Substitutions in a minibinder designed against a tail assembly chaperone E/41/14-like protein

The target was a tail assembly chaperone E/41/14-like protein from Hyphomicrobiales.

Target sequence: MTTVTLSKPISHGDKEITSLTFHEPTVGDLIAGETVGGASKTGQVAATLAAMADIPYPVFKTISARDFIRIDRDTKDLVGNVEQDGTK

Starting minibinder: DEFEYNLLEELFAASDGDGNDYRDARRAYRRGRRRIRRSGRLSDREKDRLLDELEEQYEDAIDMFRRFERLKRRLRGRNQ

In silico complex, binder last:
Amino acid sequence: MTTVTLSKPISHGDKEITSLTFHEPTVGDLIAGETVGGASKTGQVAATLAAMADIPYPVFKTISARDFIRIDRDTKDLVGNVEQDGTK
Amino acid sequence: DEFEYNLLEELFAASDGDGNDYRDARRAYRRGRRRIRRSGRLSDREKDRLLDELEEQYEDAIDMFRRFERLKRRLRGRNQ
Repeated sequence: MTTVTLSKPISHGDKEITSLTFHEPTVGDLIAGETVGGASKTGQVAATLAAMADIPYPVFKTISARDFIRIDRDTKDLVGNVEQDGTK
Repeated sequence: DEFEYNLLEELFAASDGDGNDYRDARRAYRRGRRRIRRSGRLSDREKDRLLDELEEQYEDAIDMFRRFERLKRRLRGRNQ
């Protein structure tokens, strides 16, 4: 599991979310991403991450872009790094 | 910093868009390059630095797309 603290908290209903905890991705998370993320790869990635954090995609989508970049970086080990021996 | 262009932010904001995300990333990259180069407020050193950062952002976006494509294959466990 990976926990990311948000630099800008987000709201889920009346509650404030200041951090997200991402579990290892499951097939269910991928299906959720495909179902709610739309046609774009960026949307499906974001929706899969939202499912991994157990929050609705519309809520996850309100995070700052800076926090999205940090989340992508910090979840690489959970998702599986790109296996590229020549990649730096 | 006063000048700010973030390619992943552009892609994240357009996440409901239709189309080829590799093409969208390329367009965002070219748009960002144009904005940096056309700035009258940035020194040449600042432009060079921002162009390097933009290229890293482009590579990160492509890696993100590929990482999730590989995740799908891994969890699906199918040879198609």

Nothing was assayed; all structures and effects on binding were predicted by a model.

The first step introduced Tyr22His/Phe68Asp into the binder, and the predicted affinity roughly equalled that of the running best, then the starting design. In helix 2, His22 lost the contact Tyr22 had made with target Lys41. In helix 3, Phe68 had rested on target Val45, Thr48, Leu49 and Val79, whereas Asp68 reached only Val45. A carboxylate ordinarily suits such a nonpolar patch poorly, so the contacts did not explain the tolerance. The pair was not kept.

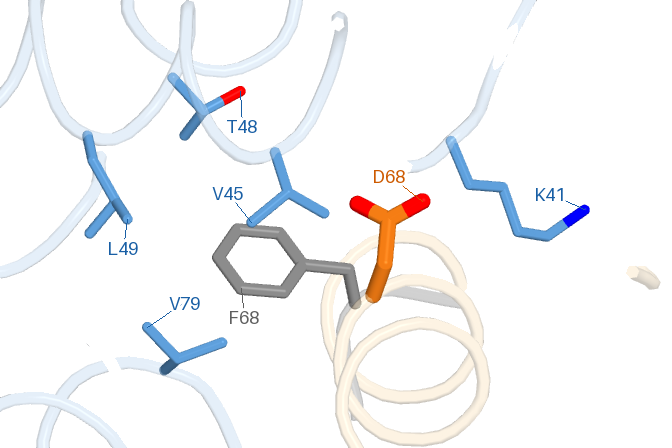
Phe68Asp near target Val45, Thr48, Leu49 and Val79, with the old side chain gray, the new one orange and target residues blue. In every panel, a dashed line is a polar contact in that particular model; the discussion ignores those that don't recur across predictions.

With Asp21Glu/Glu69Trp/Arg76Lys, predicted affinity was essentially unaltered. Asp21, in helix 2, had hydrogen-bonded to the backbone of target Lys41 and Thr42; the longer Glu21 merely lay against Lys41. In helix 3, Trp69 gave up the salt bridge to Lys41, while Lys76 preserved the one to target Glu34. The lost polar contacts appeared dispensable, and the starting design remained the running best.

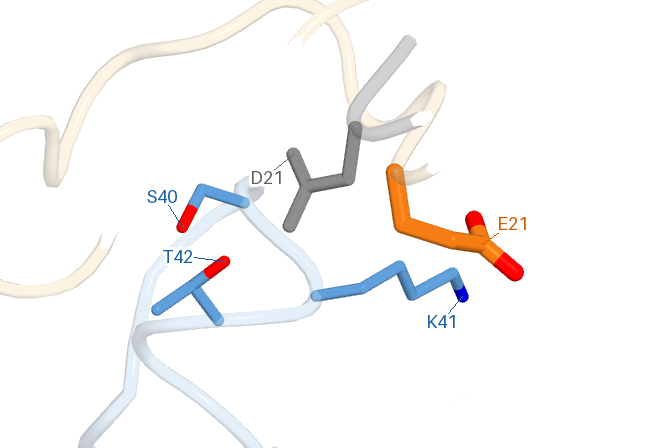
Asp21Glu beside target Ser40, Lys41 and Thr42.

The Leu75Met/Arg76Ile variant was predicted to associate with the target more readily than the running best. At the end of helix 3, Met75 retained the contacts of Leu75 with target Thr26 and Leu30 but exchanged Pro25 for Val27. Ile76 also met Val27, in place of the salt bridge from Arg76 to Glu34. Covering this nonpolar surface was probably worth more than the ion pair. Both substitutions were carried forward.

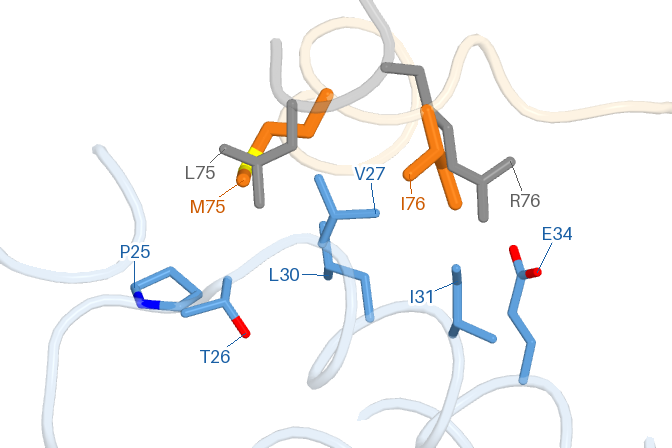
Leu75Met/Arg76Ile with target Pro25, Thr26, Val27, Leu30 and Glu34.

The computed affinity conferred by Met64Phe/Met75Leu fell far below that of the running best. Met64, in helix 3, had fitted against target Val45, Phe68 and Asp72, but the variant could not be placed reliably on the target. Because Leu75 had been accommodated in the starting design, the rigid ring at position 64 was the likelier cause.

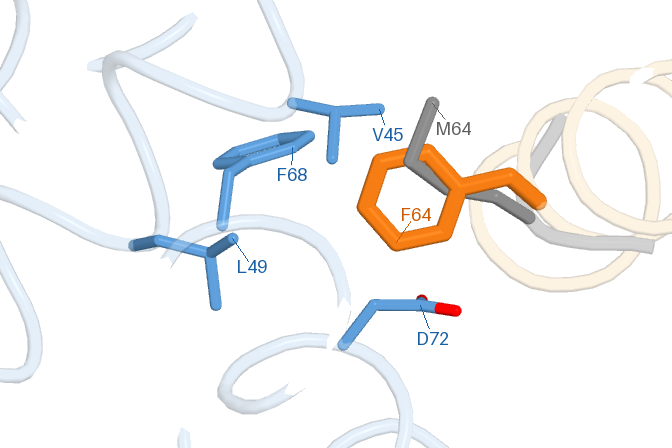
Met64Phe near target Val45, Leu49, Phe68 and Asp72.

Gly17Ile/Glu69Asp left modelled affinity about the same and was not retained. Binder loop position 17 made no lasting target contact with either residue. Asp69 no longer packed against target Lys41, but the shorter acid still formed the salt bridge.

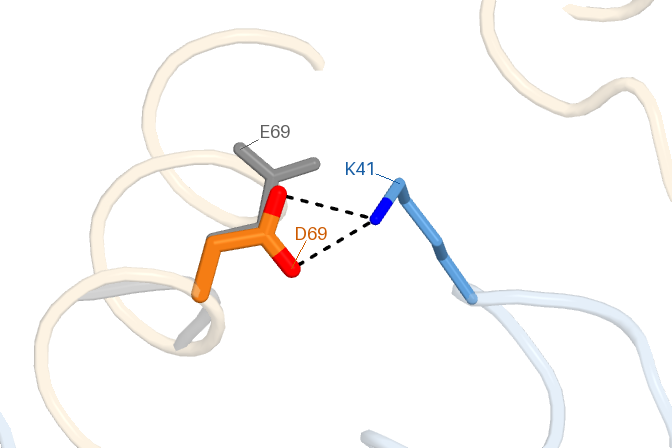
Glu69Asp beside target Lys41.

The Ala14Met/Met64Leu/Arg67Lys variant was expected to bind far less readily than the running best. Position 14, in helix 1, stayed clear of the target, and Leu64 lost contact with target Phe68. Arg67, in helix 3, had formed a salt bridge with target Asp72 and lain along Lys76, Val79 and Gly80; Lys67 lost the bridge and only grazed Lys76 and Val79. Positive charge alone seemed insufficient there, although Leu64 may have shared the blame.

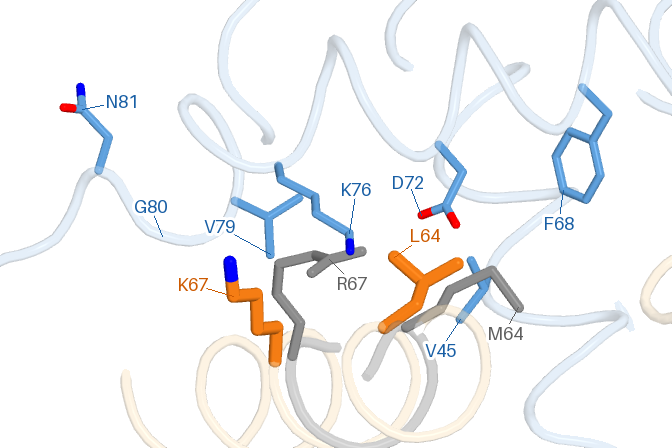
Arg67Lys/Met64Leu with target Val45, Phe68, Asp72, Lys76 and Val79.

The predicted affinity conferred by Phe65Glu/Arg67Glu trailed that of the running best. Phe65, in helix 3, had packed against target Lys41 and Thr42; Glu65 still met Lys41 and hydrogen-bonded to Thr42. Glu67 lost the bridge to Asp72 and only brushed Val79 and Gly80. The binder shifted, pairing its Asp63 with target Lys76, but the new polar contacts apparently did not make up for those lost.

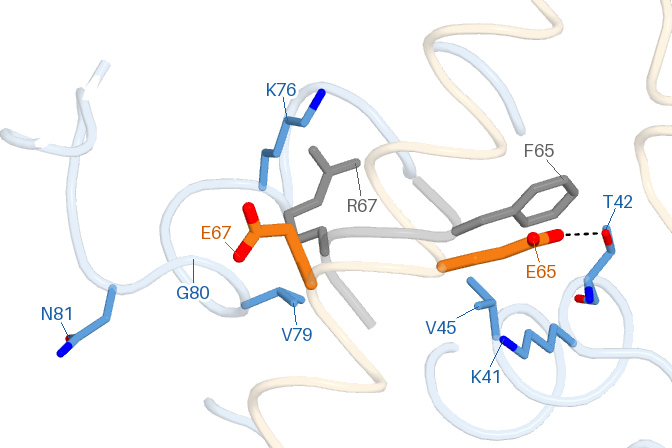
Arg67Glu/Phe65Glu with target Lys41, Thr42, Lys76, Val79 and Gly80.

For Gly17Ala/Asp21Glu/Ile76Met, computed affinity was essentially unchanged, and the running best stood. Ala17 lightly touched target Ala39, Glu21 again lacked the backbone hydrogen bonds, and binder Glu69 parted from Lys41. Met76 lay on target Leu30 instead of Val27, suggesting that this surface accepted more than one nonpolar shape.

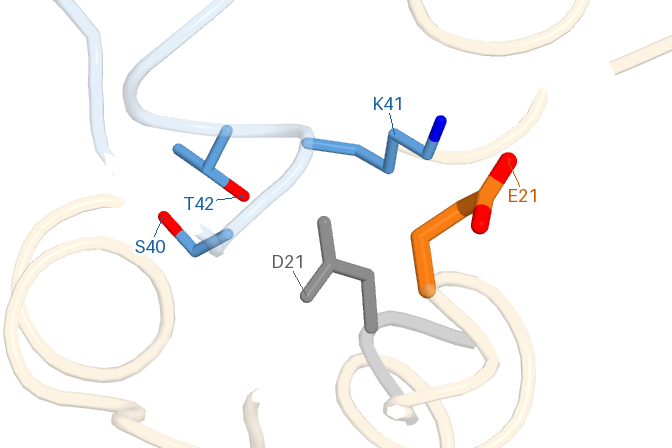
Asp21Glu next to target Ser40, Lys41 and Thr42.

The Gln57Arg/Phe65Ala/Leu71Phe variant, altered only in helix 3, was predicted to associate far less readily than the running best. Gln57 had made no persistent target contact, while Phe65 had covered target Lys41 and Thr42, and Leu71 had nestled among Pro25, Leu30 and Val79. No dependable binding mode emerged. Lost packing at position 65 or crowding at 71 could each have been responsible.

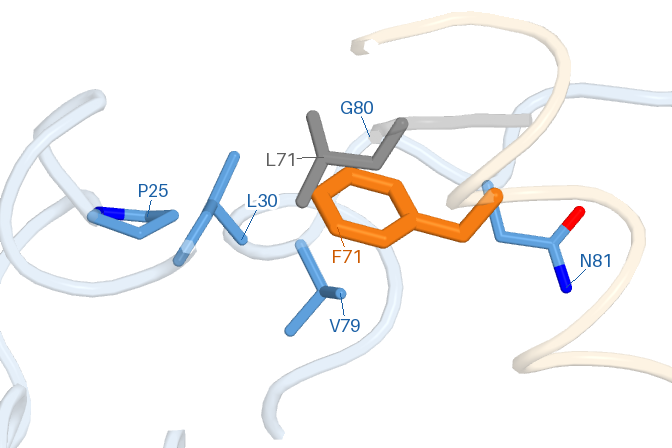
Leu71Phe among target Pro25, Leu30 and Val79.

The modelled affinity conferred by Leu11Val/Ser15Ala/Asp21Ser about matched that of the running best, which was retained. In helix 1, Val11 packed against target Thr42, which Leu11 had only skimmed, and the backbone of Ala15 gained a hydrogen bond to Ser40. Ser21 preserved the backbone hydrogen bonds of Asp21 and also bonded to the Thr42 side chain, so a small neutral residue could apparently serve there.

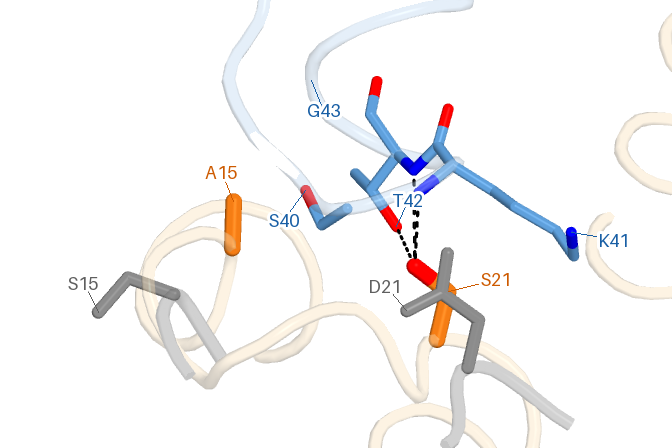
Asp21Ser/Ser15Ala with target Ser40, Lys41, Thr42 and Gly43.

Met75Leu/Ile76Leu made little difference to predicted affinity and was set aside. Leu75 lost target Val27, but Leu76 covered both Val27 and Leu30. The same nonpolar surface was thus still engaged, which probably explained the tie.

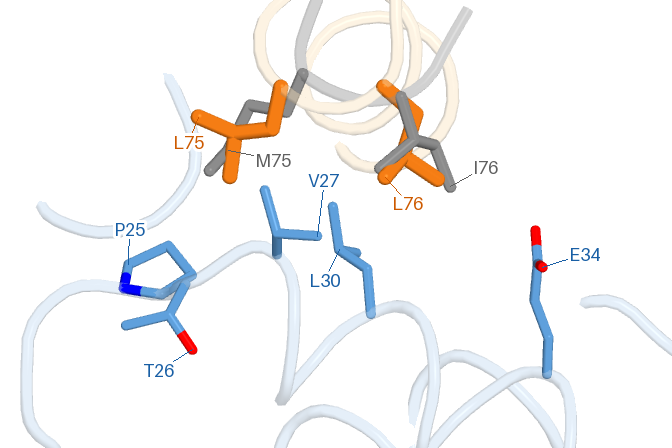
Met75Leu/Ile76Leu with target Thr26, Val27 and Leu30.

The Phe65Tyr/Arg74Ile variant was expected to bind about as readily as the running best and was not adopted. Tyr65 kept the ring against target Lys41 and Thr42 and added a hydrogen bond to Thr42, without evident benefit. Position 74, in helix 3, had no stable target contact before or after.

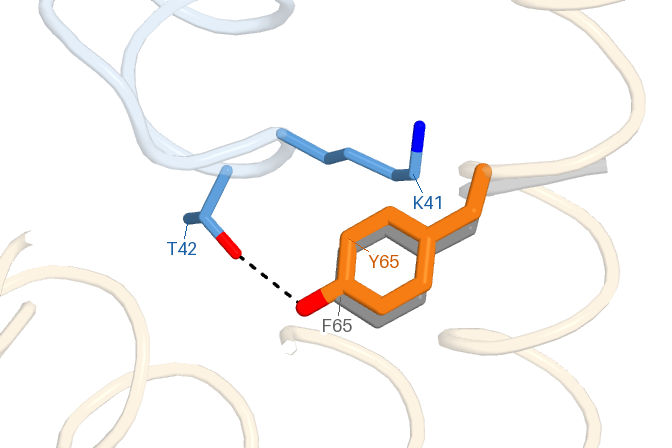
Phe65Tyr beside target Lys41 and Thr42.

The computed affinity conferred by Leu8Glu/Leu11Phe was lower than that of the running best. In helix 1, Leu8 had contacted target Phe68 and Ile69, whereas Glu8 reached only Ile69. Phe11, like Leu11, scarcely met Thr42. A charge against nonpolar residues was the more plausible cause, though Phe11 could not be excluded.

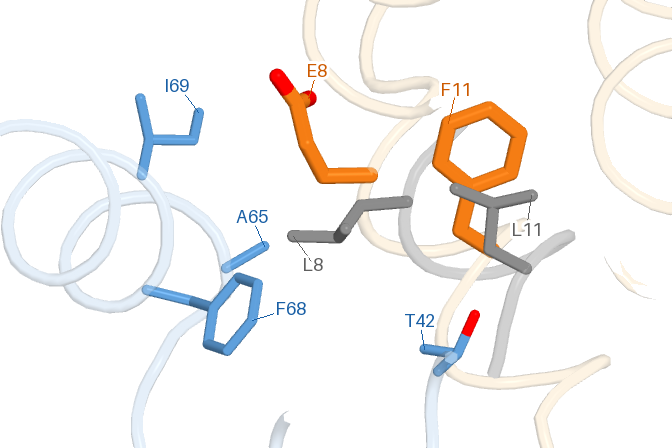
Leu8Glu/Leu11Phe with target Thr42, Phe68 and Ile69.

With Tyr22Leu/Arg67Leu, predicted affinity was severely compromised. Leu22 lost target Lys41, and Leu67 lost the Asp72 salt bridge and made only glancing contacts around Lys76 and Val79. Binder Asp60 also came close to the like-charged Asp72. Since His22 had shed the same Lys41 contact without apparent cost, removal of Arg67 was probably the main problem.

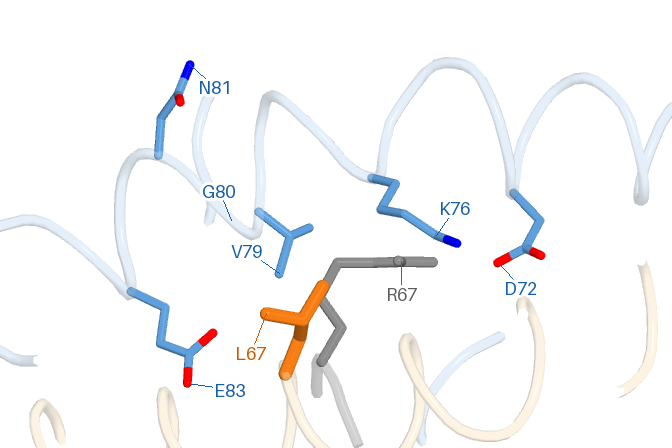
Arg67Leu near target Asp72, Lys76, Val79, Gly80 and Glu83.

The Leu8Tyr/Met75Leu variant was predicted to associate about as readily as the running best, which stayed in place. Tyr8 maintained the contacts with target Phe68 and Ile69, and Leu75 again lost Val27. The repeated tolerance of Leu75 suggested that the earlier gain had owed more to replacing Arg76.

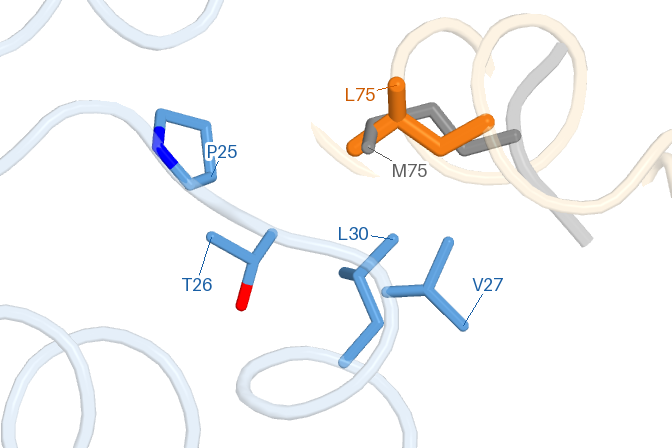
Met75Leu near target Thr26, Val27 and Leu30.

The modelled affinity conferred by Leu11Phe/Met64Lys/Arg67Pro lagged far behind that of the running best. No trustworthy complex was obtained, leaving the new contacts unknown. Lys64 brought a charge where methionine had met target Val45 and Phe68, while Pro67 removed the partner of Asp72 and may have distorted helix 3. Neither effect could be separated from that of Phe11.

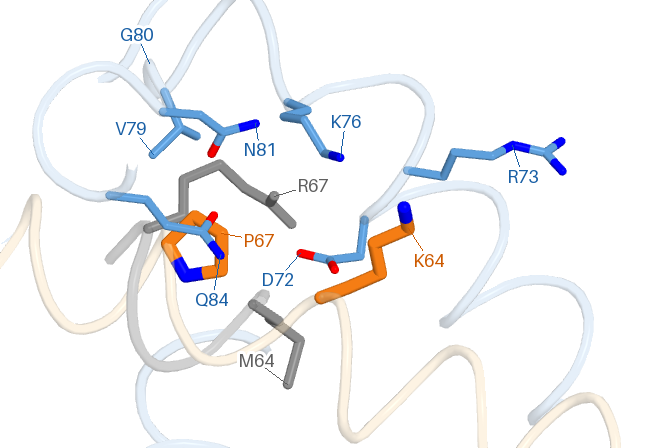
Arg67Pro/Met64Lys with target Asp72, Arg73, Lys76 and Val79.

With Leu8Phe/Phe12Leu/Phe68Trp, predicted affinity was greatly improved. In helix 1, Phe8 kept the contacts with target Phe68 and Ile69, and Leu12 retained Thr42 and Phe68 while exchanging Ala46 for Ala65. Binder Trp68 held target Val45, Thr48, Leu49 and Val79 and extended to Leu30. The larger ring may have filled this patch better, but the earlier tolerance of Asp68 argued for caution, and no substitution was tested alone. All three were kept.

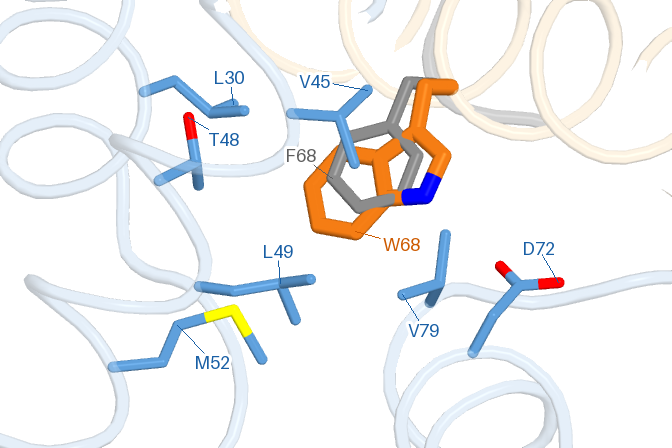
Phe68Trp among target Leu30, Val45, Thr48, Leu49 and Val79.

The best design overall therefore carried Leu8Phe/Phe12Leu/Phe68Trp/Leu75Met/Arg76Ile. It had a confidently modelled interface and was predicted to bind far better than the starting design.

Final sequence: DEFEYNLFEELLAASDGDGNDYRDARRAYRRGRRRIRRSGRLSDREKDRLLDELEEQYEDAIDMFRRWERLKRRMIGRNQ

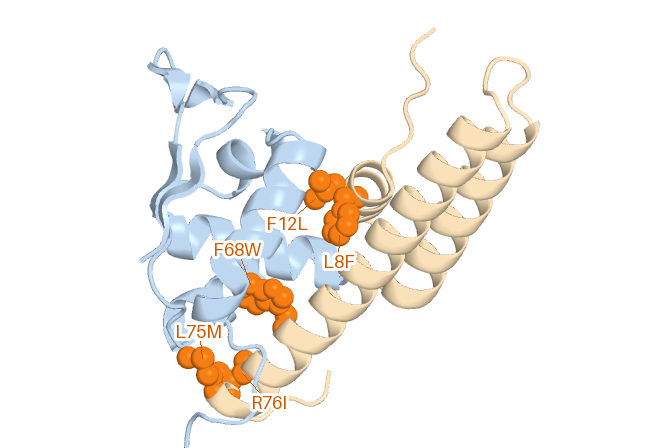
The final complex, with the target pale blue, the binder pale orange and side chains differing from the start shown as orange spheres.

Overall, the predictions favored broad nonpolar coverage of this target. On binder helix 3, this meant Trp68 over target Leu30, Val45, Leu49 and Val79, Leu71 beside Pro25, and aliphatic or methionine side chains at 75 and 76 against Val27 and Leu30. On helix 1, they favored Phe8 with Leu12 around target Phe68, and disfavored the variant carrying an acid at 8. They also favored keeping the flexible Met64 against target Phe68, Arg67 paired with target Asp72, and an aromatic ring at 65 near Lys41. Every variant that replaced Met64 or Arg67 fared worse, although always alongside other substitutions, so changes there were the clearest thing to avoid, as was the combination containing Ala65 and Phe71. The polar contacts from binder positions 21 and 69 to the target's Lys41 region appeared far more forgiving.